Interviewer: This site mixes positive and negative side chains with a tyrosine ring, a proline and exposed backbone, so a binder has to cover nonpolar surface while giving polar groups a partner. It belongs to a putative bacterial transcriptional regulator of the TetR family.

The target sequence is: MILTGSEDLRVRRTIDSIKSVFEQMICEMDYGKIRVTELCNRAMINKKTFYVYYPTLDDLLAEIQTEYSAEYIERIKDYKLPDELDKVNREFFLFSEEKGLAYEKITCAGNESYHYIRSGMIKKVTTAGWSSSKKYGSLPEYQQTMLMNFVNNAVLGIYRQWIEEGKQQSVEEITRITNRLVLGGVREFFR

The starting minibinder, of 64 residues, is: MEEEVLRYFREAPKSLEGLEDFLEYLQDVRRALPAGKIKGVSPEFLQAMISIGQGLIFIESKNQ

Here is the predicted structure of the unmutated complex.
């Protein structure tokens, strides 16, 4: 739920509590096992209060992902693509480290229930990163789609592997590997 | 599929638990739309039904 003005501070505190509890629960269990009743018990609210703000758990998740995406977009909005894709990739790994385990769980979920919501997040980040690129904008639409899917899937695939293996490499090392794998193809595509 | 959603709604108890079940049912329908797994329900119709279920829960919560 989007809040405006300061007159609803109680509503804002309630929503913040719901989101905080959700982020705790997603670190403890799979998304598919999270139940509204348990979330409300932990947040010390009535279930009716939850449903006033969120018709379903998916609506809560989508709002949380939108907020994360908006914050990340602010960090990368001034980078010029494709030339600064290496810096965008570095910001992604740094952002993930800053946000912590809840962000990792929300971003890496391979569950089919998440797919619809995760695709929306990826589209927002992609649009923000490439929307001002003259080189990208001059591509036919199908090539724009192929390039976006390549970059997004490659970076997210490396990220998922890194997370699953316990983040054995530093941010600097995983960024270097990501850029070695991804930037060659991207640079050649625009040659 | 819109008639099926309407039948579910008409038959569902309008208690908090029944409205929760209805909203969970609508979530499942919504998840299936992007993949084309469910046909015969528009996104607009589905959103209207979700809003109705949410509104009915809101009305019940004011009776607390």
């Amino acid at each position: 739920m989007i809040l405006t003005g300061s007159e609803d501070l109680r509503v804002r505190r309630t929503i913040d509590s719901i989101k905080s509890v959700f982020e705790q629960m997603i670190c403890e269990m799979d998304y598919g096992k999270i139940r509204v009743t348990e979330l409300c018990n932990r947040a010390m609210i009535n279930k009716k209060t939850f449903y006033v703000y969120y018709p379903t758990l998916d609506d809560l998740l989508a709002e949380i992902q939108t907020e994360y995406s908006a914050e990340y977009i602010e960090r990368i909005k001034d980078y010029k693509l494709p030339d600064e894709l290496d810096k965008v990739n570095r910001e992604f790994f740094l952002f993930s480290e800053e946000k912590g385990l809840a962000y990792e769980k929300i971003t890496c979920a391979g569950n089919e229930s998440y797919h619809y919501i995760r695709s929306g997040m990826i589209k927002k980040v992609t649009t923000a990163g490439w929307s001002s690129s003259k080189k990208y904008g001059s591509l036919p639409e199908y090539q724009q789609t192929m390039l976006m899917n390549f970059v997004n899937n490659a970076v997210l695939g490396i990220y998922r592997q890194w997370i699953e293996e316990g983040k054995q490499q530093s941010v600097e090392e995983i960024t270097r590997i990501t850029n070695r794998l991804v930037l060659g193809g991207v640079r050649e595509f625009f040659r | 599929m819109e008639e099926e959603v309407l039948r579910y709604f008409r038959e569902a108890p309008k208690s908090l638990e029944g409205l929760e079940d209805f909203l969970e049912y609508l979530q499942d329908v919504r998840r299936a739309l992007p993949a084309g797994k469910i046909k015969g329900v528009s996104p607009e119709f589905l959103q209207a039904m979700i809003s109705i279920g949410q509104g009915l829960i809101f009305i019940e919560s004011k009776n607390q």

How do the two meet?

Designer: Through the binder's second and third helices, which lie against the target around its Lys48, Tyr51, Pro55 and Asp58. All structures and outcomes here come from computation, and none from laboratory measurement. Each step makes one substitution in the reference, meaning the best design so far.

Interviewer: In the binder's third helix, Phe58 only grazes target Val52. What does Phe58→Val do?

Designer: It ranks higher and becomes the reference. Val58 has no persistent target contact at this stage, so the contacts don't explain the gain. Perhaps the ring is more bulk than this spot needs.

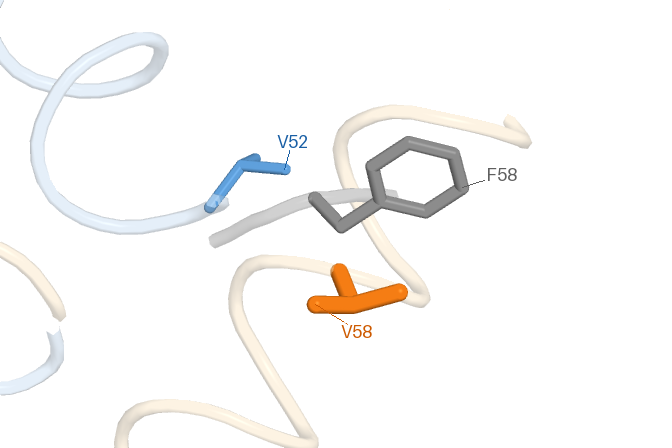
Phe58→Val beside target Val52, with the old side chain gray, the new one orange and target residues blue. The close-ups each come from a single predicted structure, whose polar contacts are dashed; the discussion ignores those that don't recur across predictions.

Interviewer: Binder Arg31, in the second helix, hydrogen-bonds to the backbone of target Tyr31, Gly32 and Ile34. It also rests against the target's Gly32 and Ser113, close to the like charge of Arg35. What about Arg31→Val?

Designer: Predicted affinity falls sharply, and the binder can't be placed reliably. Valine removes the possible repulsion, but its side chain offers no hydrogen bonds, which probably matter more.

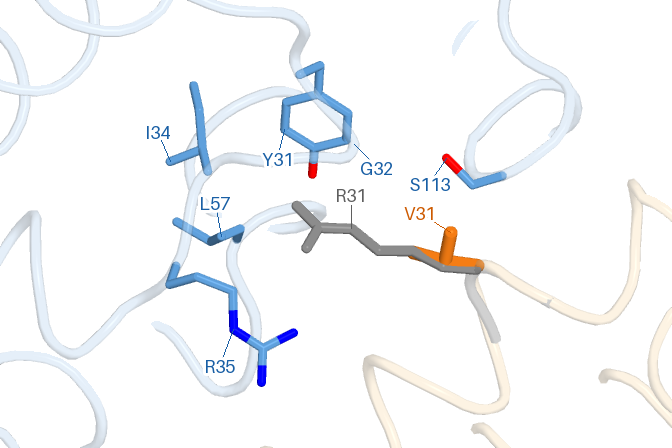
Arg31→Val, overlaid on the earlier pose, with target Tyr31, Gly32, Ile34 and Arg35.

Interviewer: Leu16, in the same binder helix, lightly brushes target Lys48. How does Leu16→Arg fare?

Designer: It comes out far behind, with no dependable bound arrangement. A positive charge beside the lysine is a plausible cause, so even a light contact may restrict what a position accepts.

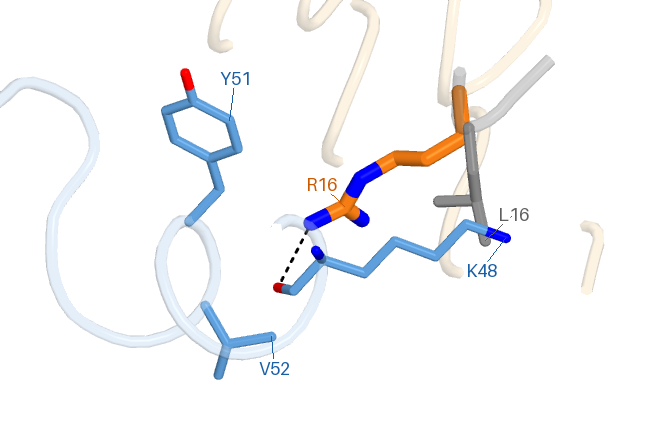
Leu16→Arg with target Lys48, Tyr51 and Val52.

Interviewer: Arg31→Met puts a long, flexible side chain where the binder's arginine bonds to the target backbone. What happens?

Designer: The calculation strongly disfavors it and leaves the complex uncertain. Methionine has much of arginine's reach but no side-chain hydrogen-bond donors, which suggests that length alone is insufficient.

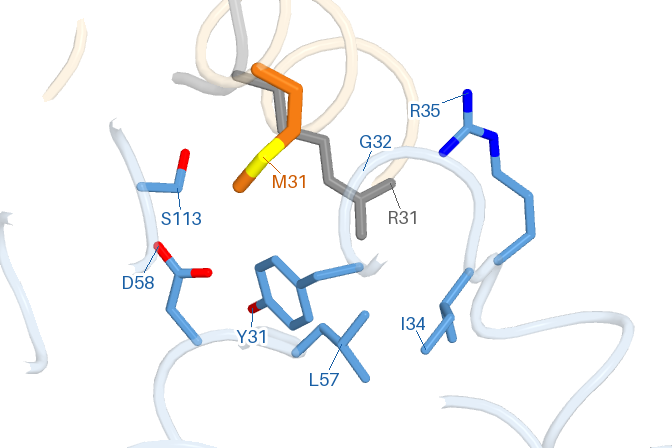
Arg31→Met with target Tyr31, Gly32, Ile34 and Asp58.

Interviewer: Binder Glu20, in the second helix, lies against target Lys47, Lys48 and Tyr51 and hydrogen-bonds to the Lys48 backbone. And Glu20→Trp?

Designer: It ranks far lower, and no trustworthy pose emerges. An acid suits a place beside lysines, whereas tryptophan gives up that charge and may be too bulky to fit.

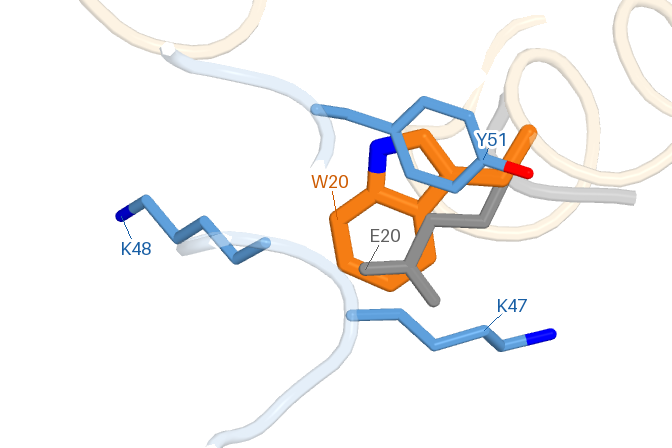
Glu20→Trp with target Lys47, Lys48 and Tyr51.

Interviewer: Further along that helix, Gln27 hydrogen-bonds to target Asp58 and the backbone of target Leu57. What follows from Gln27→Ser?

Designer: It is expected to hurt. Serine sits against target Thr56 without making those bonds. It is still polar, but probably too short to reach the glutamine's partners.

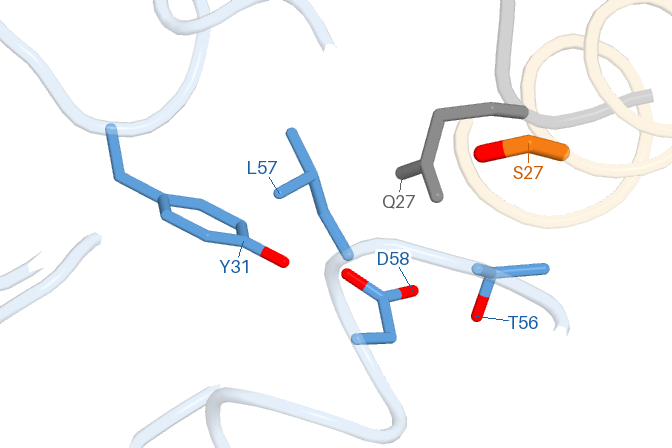
Gln27→Ser with target Thr56, Leu57 and Asp58.

Interviewer: Binder Pro34, also in the second helix, rests on target Ser113. How does Pro34→Asp compare?

Designer: Predicted affinity drops steeply, and the binder's placement becomes unclear. Target Glu112 is nearby, so the added acid may be meeting a charge of its own sign.

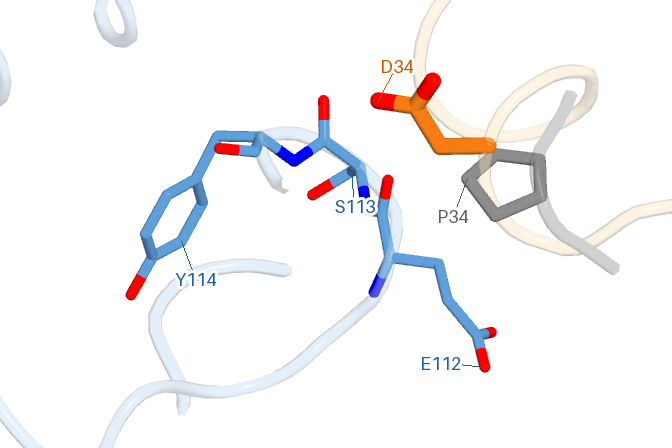
Pro34→Asp, overlaid on the earlier pose, with target Glu112, Ser113 and Tyr114.

Interviewer: What about Arg31→Leu, with a branched hydrocarbon replacing the binder arginine that bonds to the backbone around target Gly32?

Designer: It comes out far behind, without a convincing complex. Valine, methionine and leucine differ in shape yet fare alike, which points to the loss of arginine's charged, hydrogen-bonding tip.

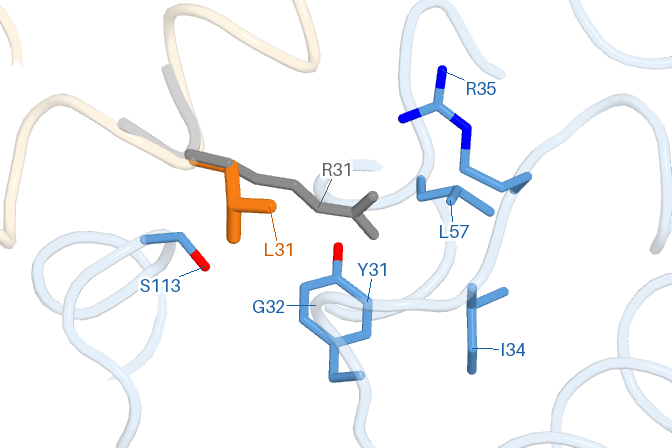
Arg31→Leu, overlaid on the earlier pose, with target Tyr31, Gly32, Ile34 and Arg35.

Interviewer: Asp28, in the binder's second helix, forms a salt bridge with target Arg35. What does Asp28→Glu do?

Designer: It ranks far lower, and the prediction settles on no reliable pose. The charge is unchanged, so I suspect geometry: an extra methylene could put the carboxylate out of position.

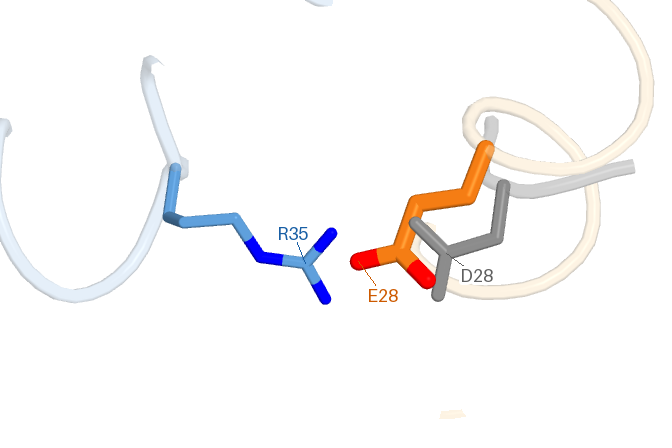
Asp28→Glu, overlaid on the earlier pose, with target Arg35.

Interviewer: Gln47, in the binder's third helix, has no lasting contact with the target. And Gln47→Phe?

Designer: It is strongly disfavored by the calculation, and the binding mode is left in doubt. No lost glutamine contact accounts for that. A large ring might disturb the binder or its approach to the target, but that is speculation.

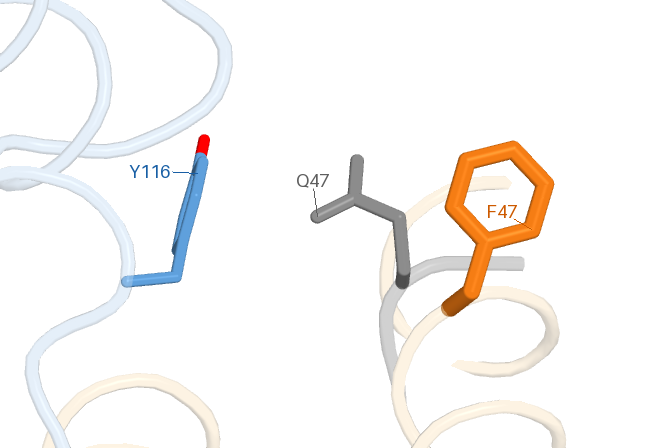
Gln47→Phe with target Tyr116.

Interviewer: Binder Leu23, in the second helix, leans on target Tyr51. How does Leu23→Met fare?

Designer: Predicted affinity rises, and Met23 joins Val58 in the reference. Methionine touches both Tyr51 and Pro55 on the target, while binder Glu24 gains hydrogen bonds to target Thr37 and the backbone of target Val36. The unbranched chain may follow this nonpolar surface more closely and let the helix settle.

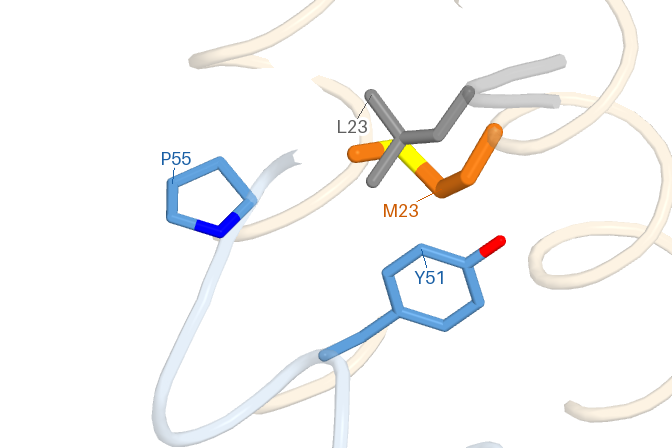
Leu23→Met with target Tyr51 and Pro55.

Interviewer: In this reference, binder Asp28 still pairs with target Arg35. What happens with Asp28→Leu?

Designer: It is expected to hurt badly, and there is no secure placement to inspect. Leucine branches much as aspartate does but cannot form a salt bridge, the likely source of the loss.

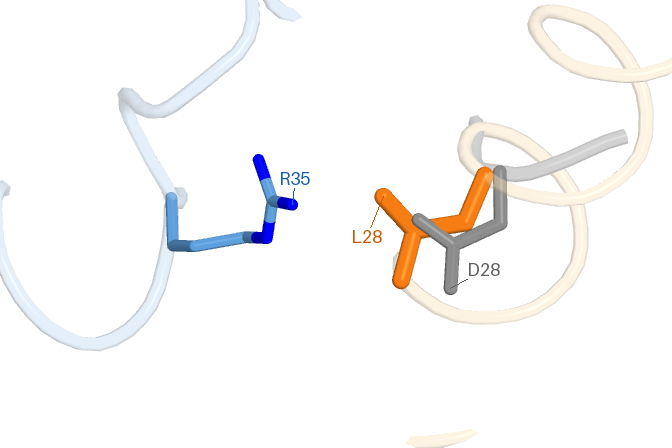
Asp28→Leu with target Arg35.

Interviewer: Gln54, in the binder's third helix, hydrogen-bonds to the backbone of target Tyr51 and Val52 and lies against target Pro55. What about Gln54→Asn?

Designer: It ranks far lower. Asparagine keeps the Tyr51 bond and the Pro55 contact but loses Val52, and the binder shifts. Its Glu20 trades the bond to target Lys48's backbone for a salt bridge to Lys47 and a hydrogen bond to Tyr51. Its Met23 leaves target Tyr51 for Thr56, and its Leu16 comes off Lys48. The shorter amide apparently cannot hold the original alignment.

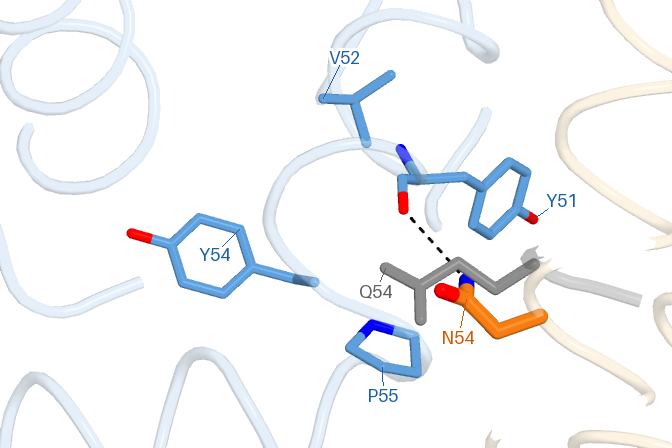
Gln54→Asn with target Tyr51, Val52, Tyr54 and Pro55.

Interviewer: And Gln54→Met, which replaces that backbone-bonding glutamine with a nonpolar chain of similar length?

Designer: Predicted affinity falls a long way, with no well-defined complex. Taken with asparagine, this suggests that the position needs both the amide and the reach.

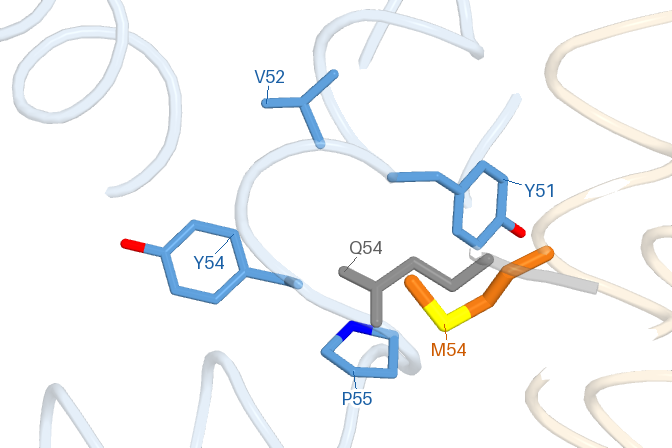
Gln54→Met with target Tyr51, Val52, Tyr54 and Pro55.

Interviewer: Binder Pro34 now just skims target Glu112. What does Pro34→Arg do?

Designer: It comes out ahead and is carried into the reference. Arg34 forms a salt bridge with target Asp58. Binder Glu24 and Gln27 lose their bonds to the backbone of target Val36 and Leu57, respectively, but the new pairing seems to outweigh that. An acidic neighborhood would also fit the result for aspartate here.

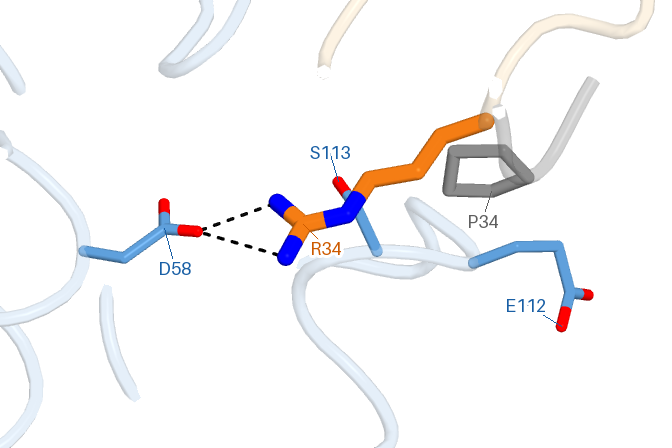
Pro34→Arg with target Asp58, Glu112 and Ser113.

Interviewer: How does Asp28→Trp compare, putting a large ring in place of the binder's partner for target Arg35?

Designer: The calculation strongly disfavors it. Tryptophan finds no stable target contact, and the binder moves, with its Leu16, Glu20 and Met23 changing contacts as they do with Asn54. Given glutamate and leucine too, the position seems to need a side chain that is both short and acidic.

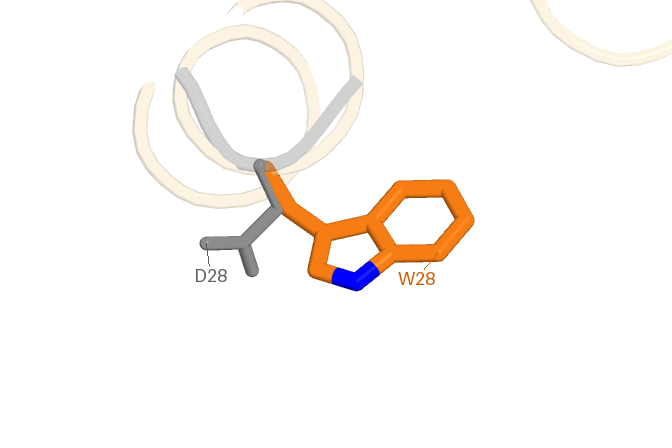
Asp28→Trp, with the earlier binder overlaid on the variant's pose and no target residue near enough to draw.

Interviewer: Binder Arg34 pairs with target Asp58. What follows from Arg34→Tyr?

Designer: It ranks about level, so the reference keeps arginine. Tyrosine lies against target Ser113 and Tyr116. Binder Gln27 regains its bond to the backbone of target Leu57, and binder Arg30 hydrogen-bonds to target Thr56 and rests against Asp58. Together these contacts may offset the lost salt bridge.

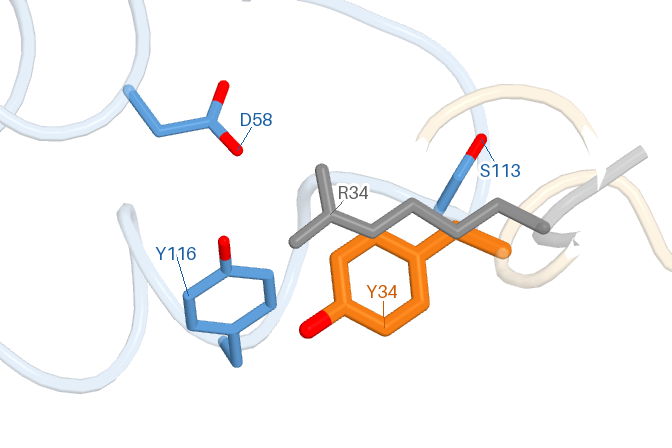
Arg34→Tyr with target Asp58, Ser113 and Tyr116.

Interviewer: Which design ranks highest overall?

Designer: The one combining Leu23→Met, Pro34→Arg and Phe58→Val. It comes out far ahead of the start, and its interface is predicted with confidence.

Its sequence is: MEEEVLRYFREAPKSLEGLEDFMEYLQDVRRALRAGKIKGVSPEFLQAMISIGQGLIVIESKNQ

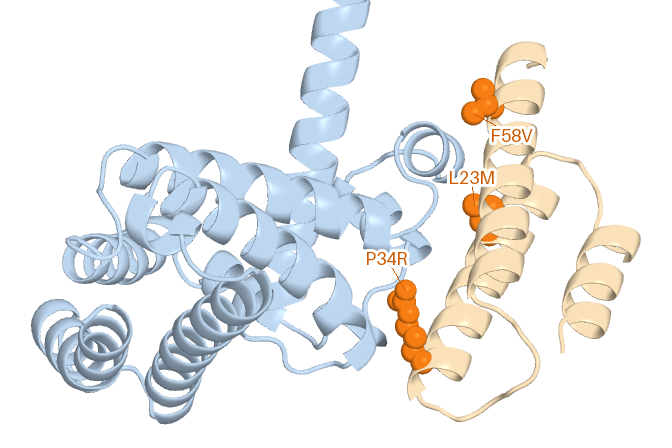
The whole final complex, with the target pale blue, the binder pale orange, and binder Met23, Arg34 and Val58 as orange spheres.

Interviewer: What does this target want from a binder?

Designer: The predictions favor polar side chains with the reach to meet specific partners. Binder Arg31 and Gln54 bond to the target's backbone, and glutamine is preferred to serine at position 27. The binder's acids face the target's basic residues: Glu20 beside Lys47 and Lys48, Asp28 with Arg35, and Glu24, which is never varied, with Arg35 and Lys47.

For packing, they favor moderately sized nonpolar side chains. Binder Met23 spans target Tyr51 and Pro55, binder Leu16 meets target Lys48, and binder Val58 touches target Val52 in the final model, with the binder's untested Ile50 and Ile57 completing the patch. Position 34 allows a choice between arginine for a salt bridge and tyrosine for packing.

The predictions argue against nonpolar replacements at binder positions 28, 31 and 54, large rings at 20 and 47, arginine at 16 and aspartate at 34. They also call for care with conservative substitutions, since one methylene added to Asp28 or removed from Gln54 brings a large fall in predicted affinity.